# Editing a minibinder against a Ruegeria excisionase-family DNA binding domain

A tryptophan on a helix was the most distinctive residue of this site, which also offered a proline, valines, small hydroxyl side chains and several lysines and arginines. The target was an excisionase-family DNA binding domain from Ruegeria, and the binder was a helical miniprotein of 91 residues. Structures and changes in binding all came from computer prediction, with nothing measured at the bench.

Target sequence: MSAPIPTPNQSSDLSVKETCRELQVSPSTVWRWLGSGELSGYKTGRVTRIDRASIDAFKARNRIQPSEASDAA

Starting design: SNPAASAADEDAEFEKIRERIAEEAYGGDEDLKLEIQGKFYKFVQALKKKNRGKVSAAVIEKELKEIVKKSKKMSEDEVLKYIDKVIEAAR

Computed backbone of the complex, before any changes:
Amino acid sequence: MSAPIPTPNQSSDLSVKETCRELQVSPSTVWRWLGSGELSGYKTGRVTRIDRASIDAFKARNRIQPSEASDAA
Amino acid sequence: SNPAASAADEDAEFEKIRERIAEEAYGGDEDLKLEIQGKFYKFVQALKKKNRGKVSAAVIEKELKEIVKKSKKMSEDEVLKYIDKVIEAAR
């Protein structure tokens, strides 16, 4: 009996519900972003999962501008 | 004619319609409801593309309610496949 092929990225990928919780948006917003390509995902059976990398890229794209320009960070 | 809503306001209205109908019909199964919401989104996008963006909230609500009505006695897998067919017919 062979083991499934585990992938660390798959264990960190999110369901639609988890994505809503993490990004604090409605499910409709998640679906809109998947359709527009702002988020990427895939299906496992009938269930949709969202790539962790796409969530991280989304956060990077939408980072609040450093209005504290005097702050080195 | 007086534009009563911007494209963003219209998208927000369509979003509320999709969410309400999915909740009313499939709210007892959260995983199914969420997948249905995704298919409803795709269906609305197909309608908008086919009609060059000129689809009213009333038409959206009517079409989504018809999907629910026709799917009422289907299993979960049958509903998902049925809606995929509806989406393809709308493209």

At the start, the binder's second helix supplied most of the interface. Its E35 formed a salt bridge with target K43, hydrogen bonded to target T48 and lay against target W31, R46 and V47. Binder E30 paired with target K17, binder L34 rested on target K17 and P27, and binder Y41 covered target W31 and R32. Binder K39 sat near the like-charged target K43. From the first helix, E15 reached target S26 and S28, while E76 and L80 on the fourth met target R46.

Each variant was built on, and compared with, the best design up to that point, called the baseline. All edits were to the binder.

## L80R

L80R made a much poorer predicted binder and was dropped. The leucine on helix 4 had rested against target R46, whose long side chain offers a nonpolar surface beneath its charged tip. With arginine in its place, the binder could not be positioned reliably. Bringing positive charges together may have cost more than this starting interface could absorb.

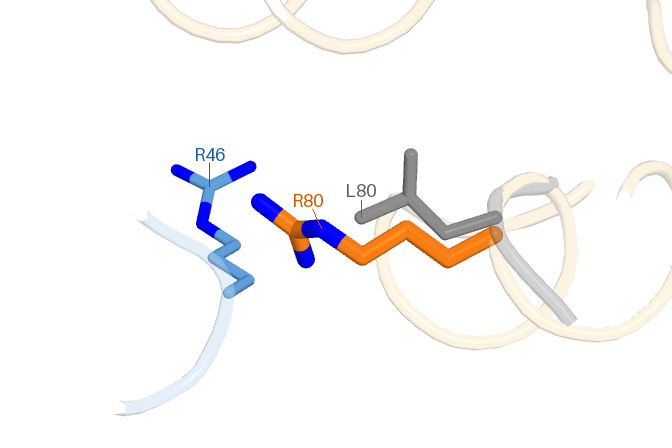
L80R overlaid on the earlier design's pose beside target R46, with the old side chain in gray, the new one in orange and the target in blue. The close-ups each come from a single predicted structure, whose polar contacts are dashed; the text follows the consensus of the predictions, so the two can differ.

## E15M, E30G and L32M

The variant carrying E15M, E30G and L32M was a poorer predicted binder, so the baseline stood. Binder E15 had hydrogen bonded to target S26, binder E30 had formed a salt bridge with target K17, and binder L32 had made no consistent contact. The new placement was uncertain. Removing acids from a face that met a basic target was a plausible cause, as was putting a flexible glycine into helix 2.

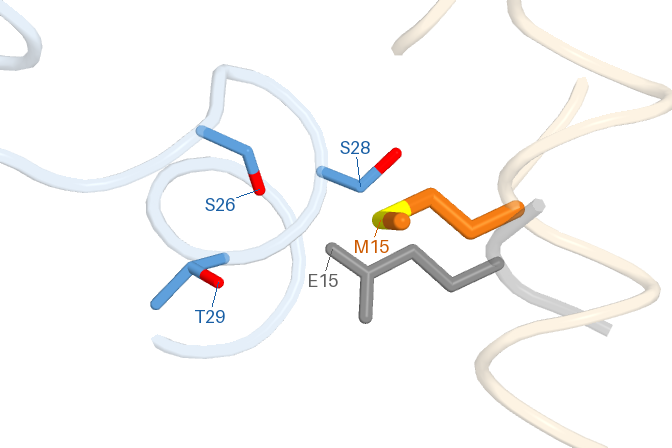
E15M with target S26, S28 and T29.

## E35M

With E35M alone, the design became a far poorer predicted binder, and the edit was discarded. The glutamate had paired with target K43 and hydrogen bonded to both the side chain and backbone of target T48. Methionine has similar reach but lacks the charge and is a weak hydrogen bond acceptor. No dependable pose emerged, which suggested that nonpolar contact could not replace the carboxylate on these target strands.

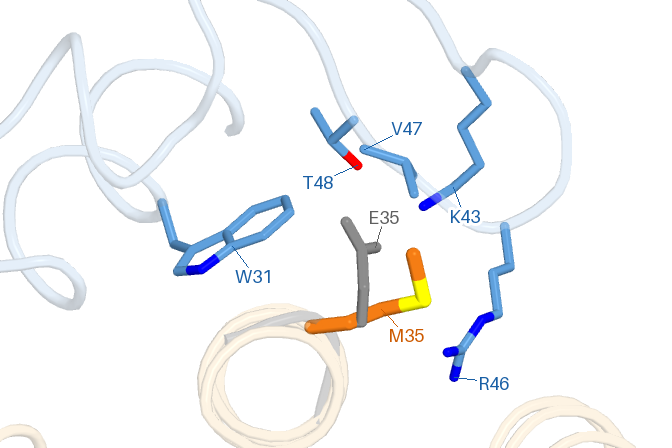
E35M overlaid on the earlier design's pose, with target W31, K43, R46, V47 and T48.

## E19D, Q37V and L80F

Together, E19D, Q37V and L80F gave a better predicted binder, which became the baseline. On helix 1, E19 had only grazed target S26, P27 and S28, whereas the shorter aspartate sat against S28 and hydrogen bonded to it. On helix 2, the marginal Q37 gave way to a valine nestled against target P27, S28 and W31. Binder F80 kept the leucine's contact with target R46.

Nearby, binder E15 exchanged its hydrogen bond to target S26 for a backbone hydrogen bond to target S28 and a salt bridge with target R32, and binder E35 came away from target W31. A short acid probably suited the serine, and a compact nonpolar group the proline and indole rings, but no single edit could take the credit.

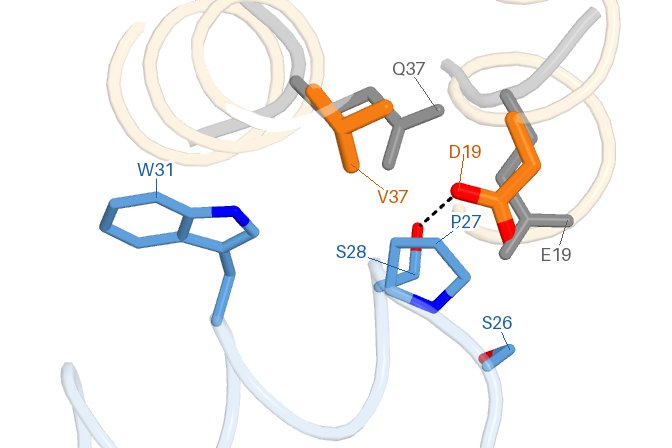
E19D and Q37V with target S26, P27, S28 and W31.

## R18F, E35Q and G38L

Combining R18F, E35Q and G38L produced a much poorer predicted binder, and none was kept. The complex was too uncertain to read new contacts from. Glutamine preserved the shape of binder E35 but removed the charge that had paired with target K43, as methionine had. Binder G38 had lain just within reach of target W31, so leucine may also have crowded the ring. Binder R18 had only brushed target S28.

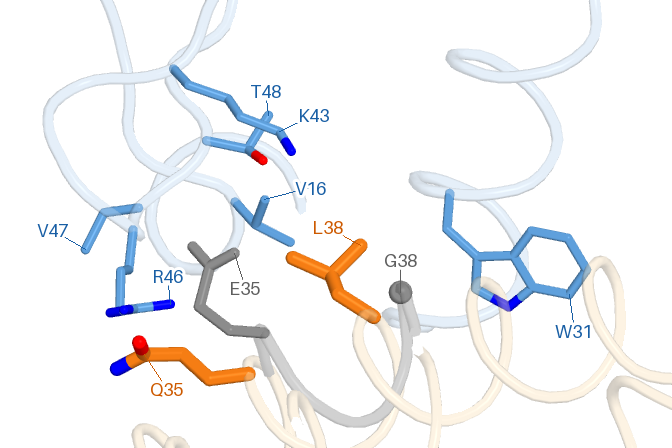
E35Q and G38L with target V16, W31, K43, R46, V47 and T48.

## E15W, D19T and Y41S

E15W, D19T and Y41S left the design a far poorer predicted binder, and the baseline was retained. Tryptophan removed the acid facing target R32, threonine replaced the aspartate bonded to target S28, and serine took away the ring that had covered target W31 and R32. The variant had no well-defined pose. All these edits faced the same target helix, and any of them could have undermined the fit.

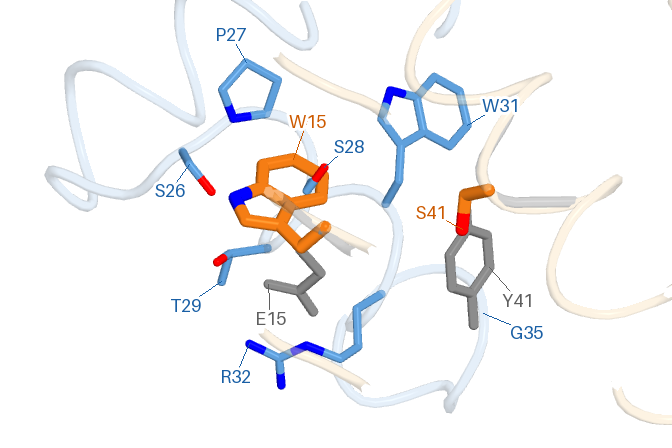
E15W and Y41S overlaid on the earlier design's pose, with target S26, P27, S28, T29, W31, R32 and G35.

## L34A

The single edit L34A yielded a better predicted binder and was carried forward. On helix 2, the leucine had touched target V16, K17 and P27. Alanine touched only V16 of these and kept the hydrogen bond from its backbone to target W31. Meanwhile, the salt bridge to target K17 passed from binder E30 to binder D31. The smaller side chain, which also favors helices, may have let helix 2 settle more comfortably despite making less contact itself.

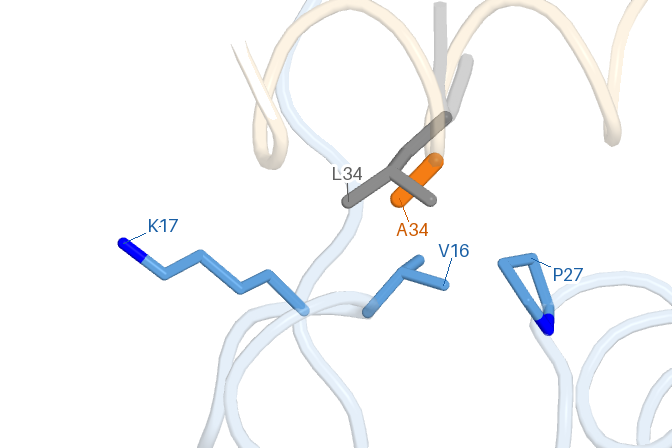
L34A with target V16, K17 and P27.

## I21V, K54R and K81A

After I21V, K54R and K81A, the design was about as good a predicted binder as the baseline, which stayed in place. The positions lay in helix 1, a loop and helix 4, respectively. None made lasting contact with the target before or after editing, consistent with the neutral result.

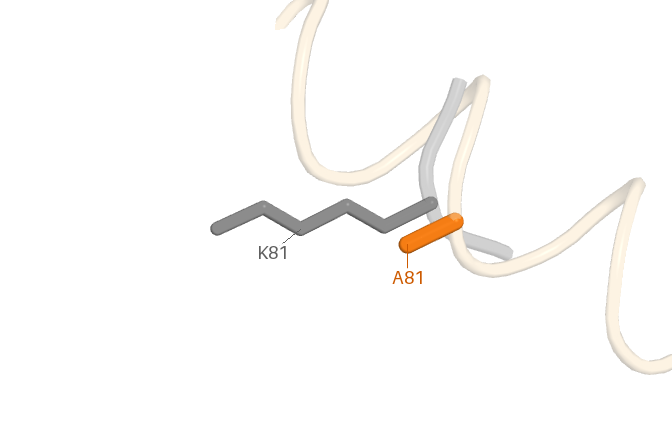
K81A, with no target residue near enough to be drawn.

## R18N, A34L and Y41I

The combination of R18N, A34L and Y41I was a much poorer predicted binder and was set aside. Binder N18 had no regular target partner, and the restored L34 again met target V16, K17 and P27. Binder I41 lay against target S28 and W31, giving up the tyrosine's contact with target R32.

Although binder E35 gained contact with target W31 and R46, binder D31 lost its salt bridge to target K17. Binder D19 also lost hydrogen bonds it had by then formed with target S26 and the S28 backbone. Undoing L34A probably explained part of the decline, and replacing the flat tyrosine with a branched side chain may have added to it.

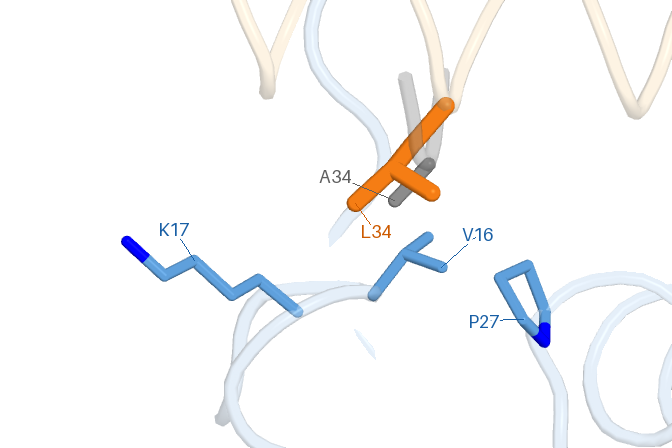
A34L with target V16, K17 and P27.

## E15L

On its own, E15L made a far poorer predicted binder, and it was not adopted. The glutamate on helix 1 had lain against target S28 and formed a salt bridge with target R32. Leucine could offer nonpolar contact but no countercharge, and the binder no longer had a reliable placement. This isolated edit pointed to the acid as the important feature, in keeping with the earlier variants containing methionine or tryptophan here.

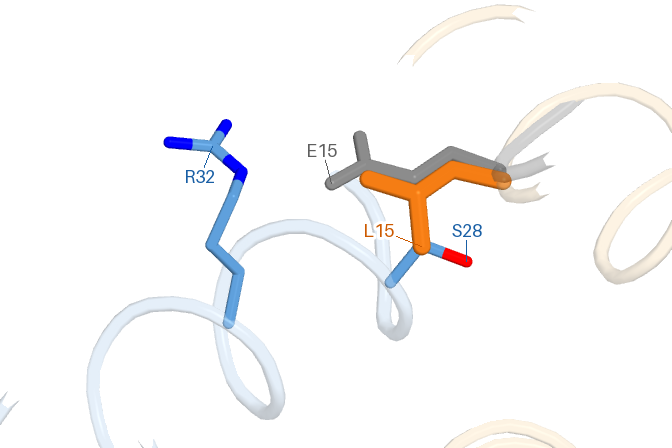
E15L overlaid on the earlier design's pose, with target S28 and R32.

## R18M, G53N and V55I

R18M, G53N and V55I gave a far better predicted binder, and all three entered the baseline. Binder R18 had skimmed target S28, whereas M18 made no persistent contact. Loop positions 53 and 55 had none before or after. Elsewhere, binder K39 ceased to sit close to target K43.

The contacts did not explain so large a gain. Less positive charge near a basic target, or a steadier binder fold, may have contributed, but the edits were never separated.

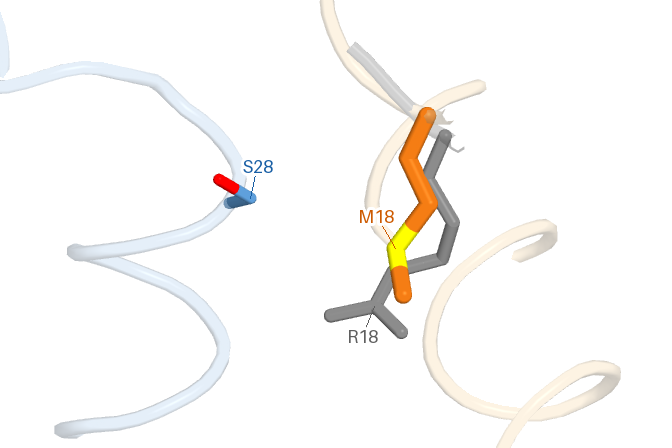
R18M with target S28.

## D11R, K16R and K81A

With D11R, K16R and K81A, the variant was neither a clearly better nor a clearly poorer predicted binder, and the baseline was unchanged. These positions on helices 1 and 4 did not engage the target with either set of side chains. The net charge became more positive, which suggested that charge mattered less away from the contact face.

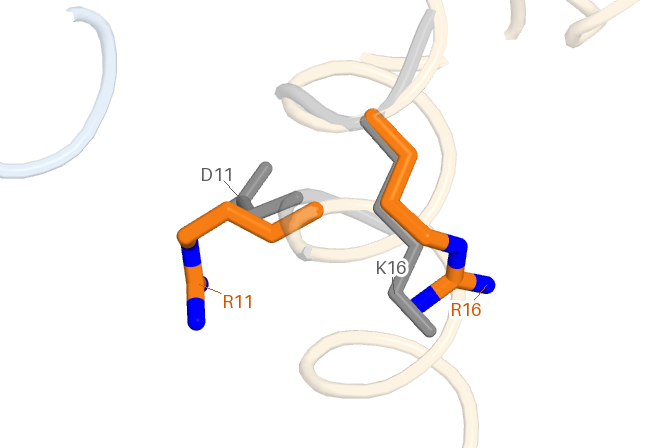
D11R and K16R, with no target residue near enough to be drawn.

## K33N, K42A and F80R

Introducing K33N, K42A and F80R gave a comparable predicted binder, and the edits were not retained. K33N removed a glancing contact with target P27, and K42A removed a positive charge near target K43. Binder R80 lay against target R46 and hydrogen bonded to its backbone despite their like charges, while binder E30 regained its salt bridge with target K17.

Arginine at position 80 was thus tolerated here, unlike in the starting design. The revised interface may have accommodated it, or removing the lysines may have offset its cost.

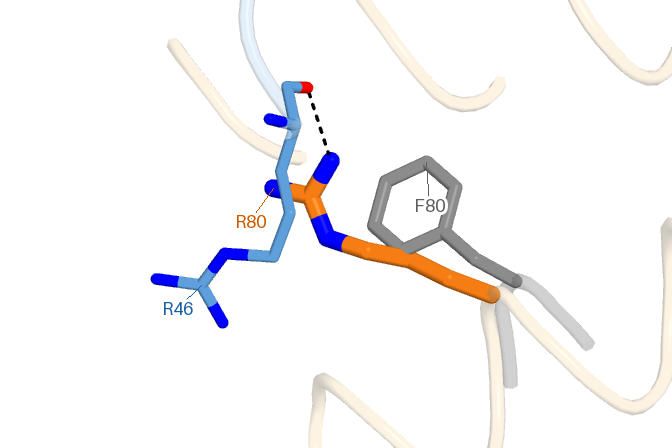
F80R with target R46.

## D31E, N51H and A57P

The variant with D31E, N51H and A57P was much the same as a predicted binder, so the baseline held. The longer acid at binder position 31 still touched target K17 but lost the salt bridge. Positions 51 and 57, on helices 2 and 3, stayed out of the interface. That particular ion pair therefore seemed dispensable, unless the other edits compensated.

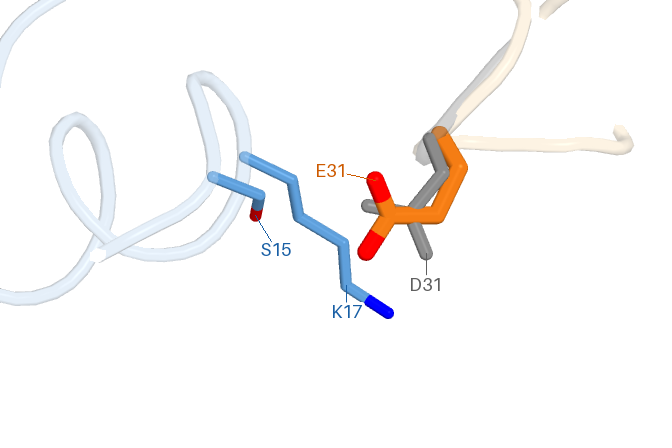
D31E with target S15 and K17.

## D19L, V37Y and F80D

D19L, V37Y and F80D resulted in a much poorer predicted binder and were rejected. No trustworthy pose was available, so only the old contacts offered clues. A leucine side chain could not reproduce the hydrogen bonds from binder D19 to target S26 and S28. Tyrosine may have been too large for the valine's place against target P27 and W31. Aspartate at position 80 complemented target R46 in charge but sacrificed the aromatic surface.

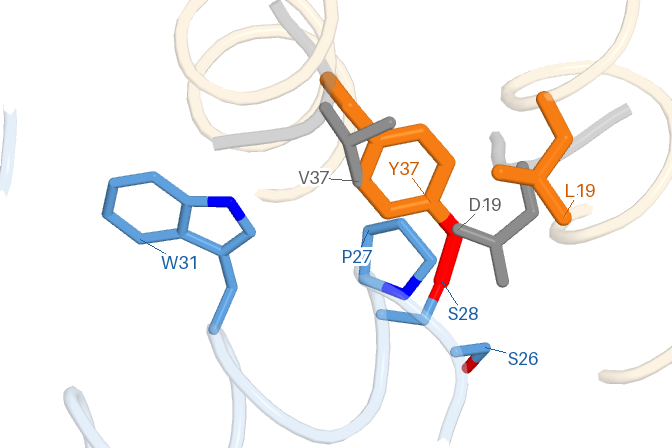
V37Y and D19L with target S26, P27, S28 and W31.

## A34V, G38V and Y41L

Applied together, A34V, G38V and Y41L made a far poorer predicted binder, and they went no further. All three original residues lined the side of helix 2 facing target W31, and the variant could not be placed with confidence. The valines added branched bulk where space was probably limited, while leucine removed the aromatic ring beside target W31 and R32. The individual effects remained unresolved.

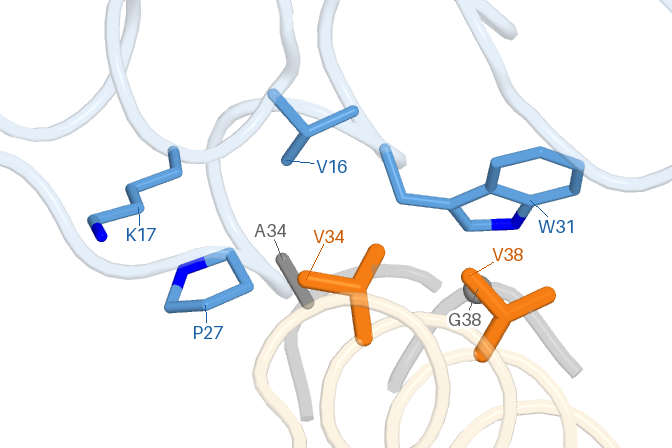
A34V and G38V with target V16, K17, P27 and W31.

## E15Y, D19F and E35T

The design bearing E15Y, D19F and E35T was a much poorer predicted binder, leaving the baseline as it was. The edits removed the acids that had paired with target R32 and K43 and hydrogen bonded to target S26, S28 and T48. The resulting pose was uncertain. The aromatic rings could not supply negative charge, and threonine was probably too short to take over the glutamate's hydrogen bonds.

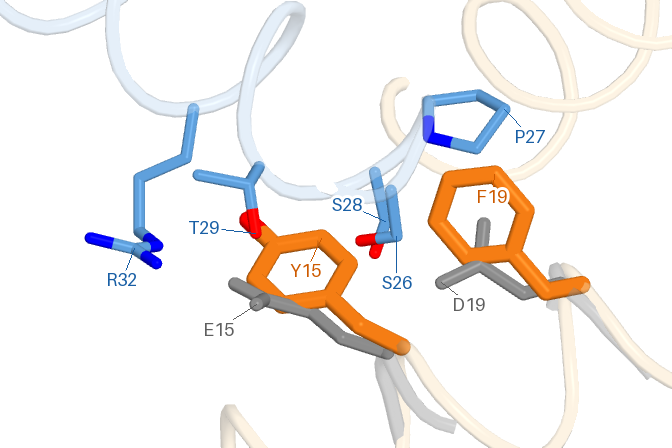
E15Y and D19F overlaid on the earlier design's pose, with target S26, P27, S28, T29 and R32.

## The final design: R18M, E19D, L34A, Q37V, G53N, V55I and L80F

The best design overall was the baseline established by R18M, G53N and V55I, which also carried E19D, Q37V, L80F and L34A. It was a far better predicted binder than the starting design, and its interface was modelled with confidence.

Final design: SNPAASAADEDAEFEKIMDRIAEEAYGGDEDLKAEIVGKFYKFVQALKKKNRNKISAAVIEKELKEIVKKSKKMSEDEVFKYIDKVIEAAR

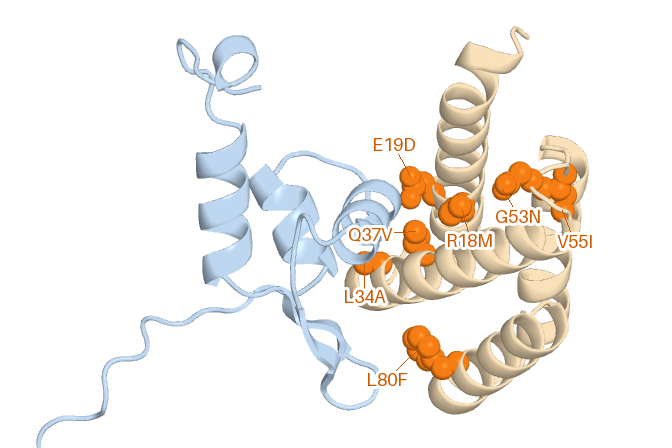
The whole final complex, with the target in pale blue, the binder in pale orange and side chains that differ from the start as orange spheres.

The predictions favored well-placed acids around a compact nonpolar center. Single edits gave the clearest support to binder E35, facing target K43 and T48, and binder E15, facing target R32. Binder D19 suited target S26 and S28, though that evidence came from combined edits. Around target V16, P27 and W31, the preferred binder residues were a small alanine at 34, a compact valine at 37, glycine at 38 and an aromatic tyrosine at 41. Of these, only the alanine was tested alone.

The edges appeared more forgiving. Binder E30 and D31 met target K17, and binder D77 and F80 met target R46, with some variation tolerated at 31 and 80. Binder M18, N53 and I55 were favored as a group despite lacking regular target contacts. The predictions argued against neutral replacements at binder positions 15, 19 and 35, added bulk at 34, 37 and 38, and loss of the ring at 41, and they called for caution with positive charge directly opposite the target's basic residues.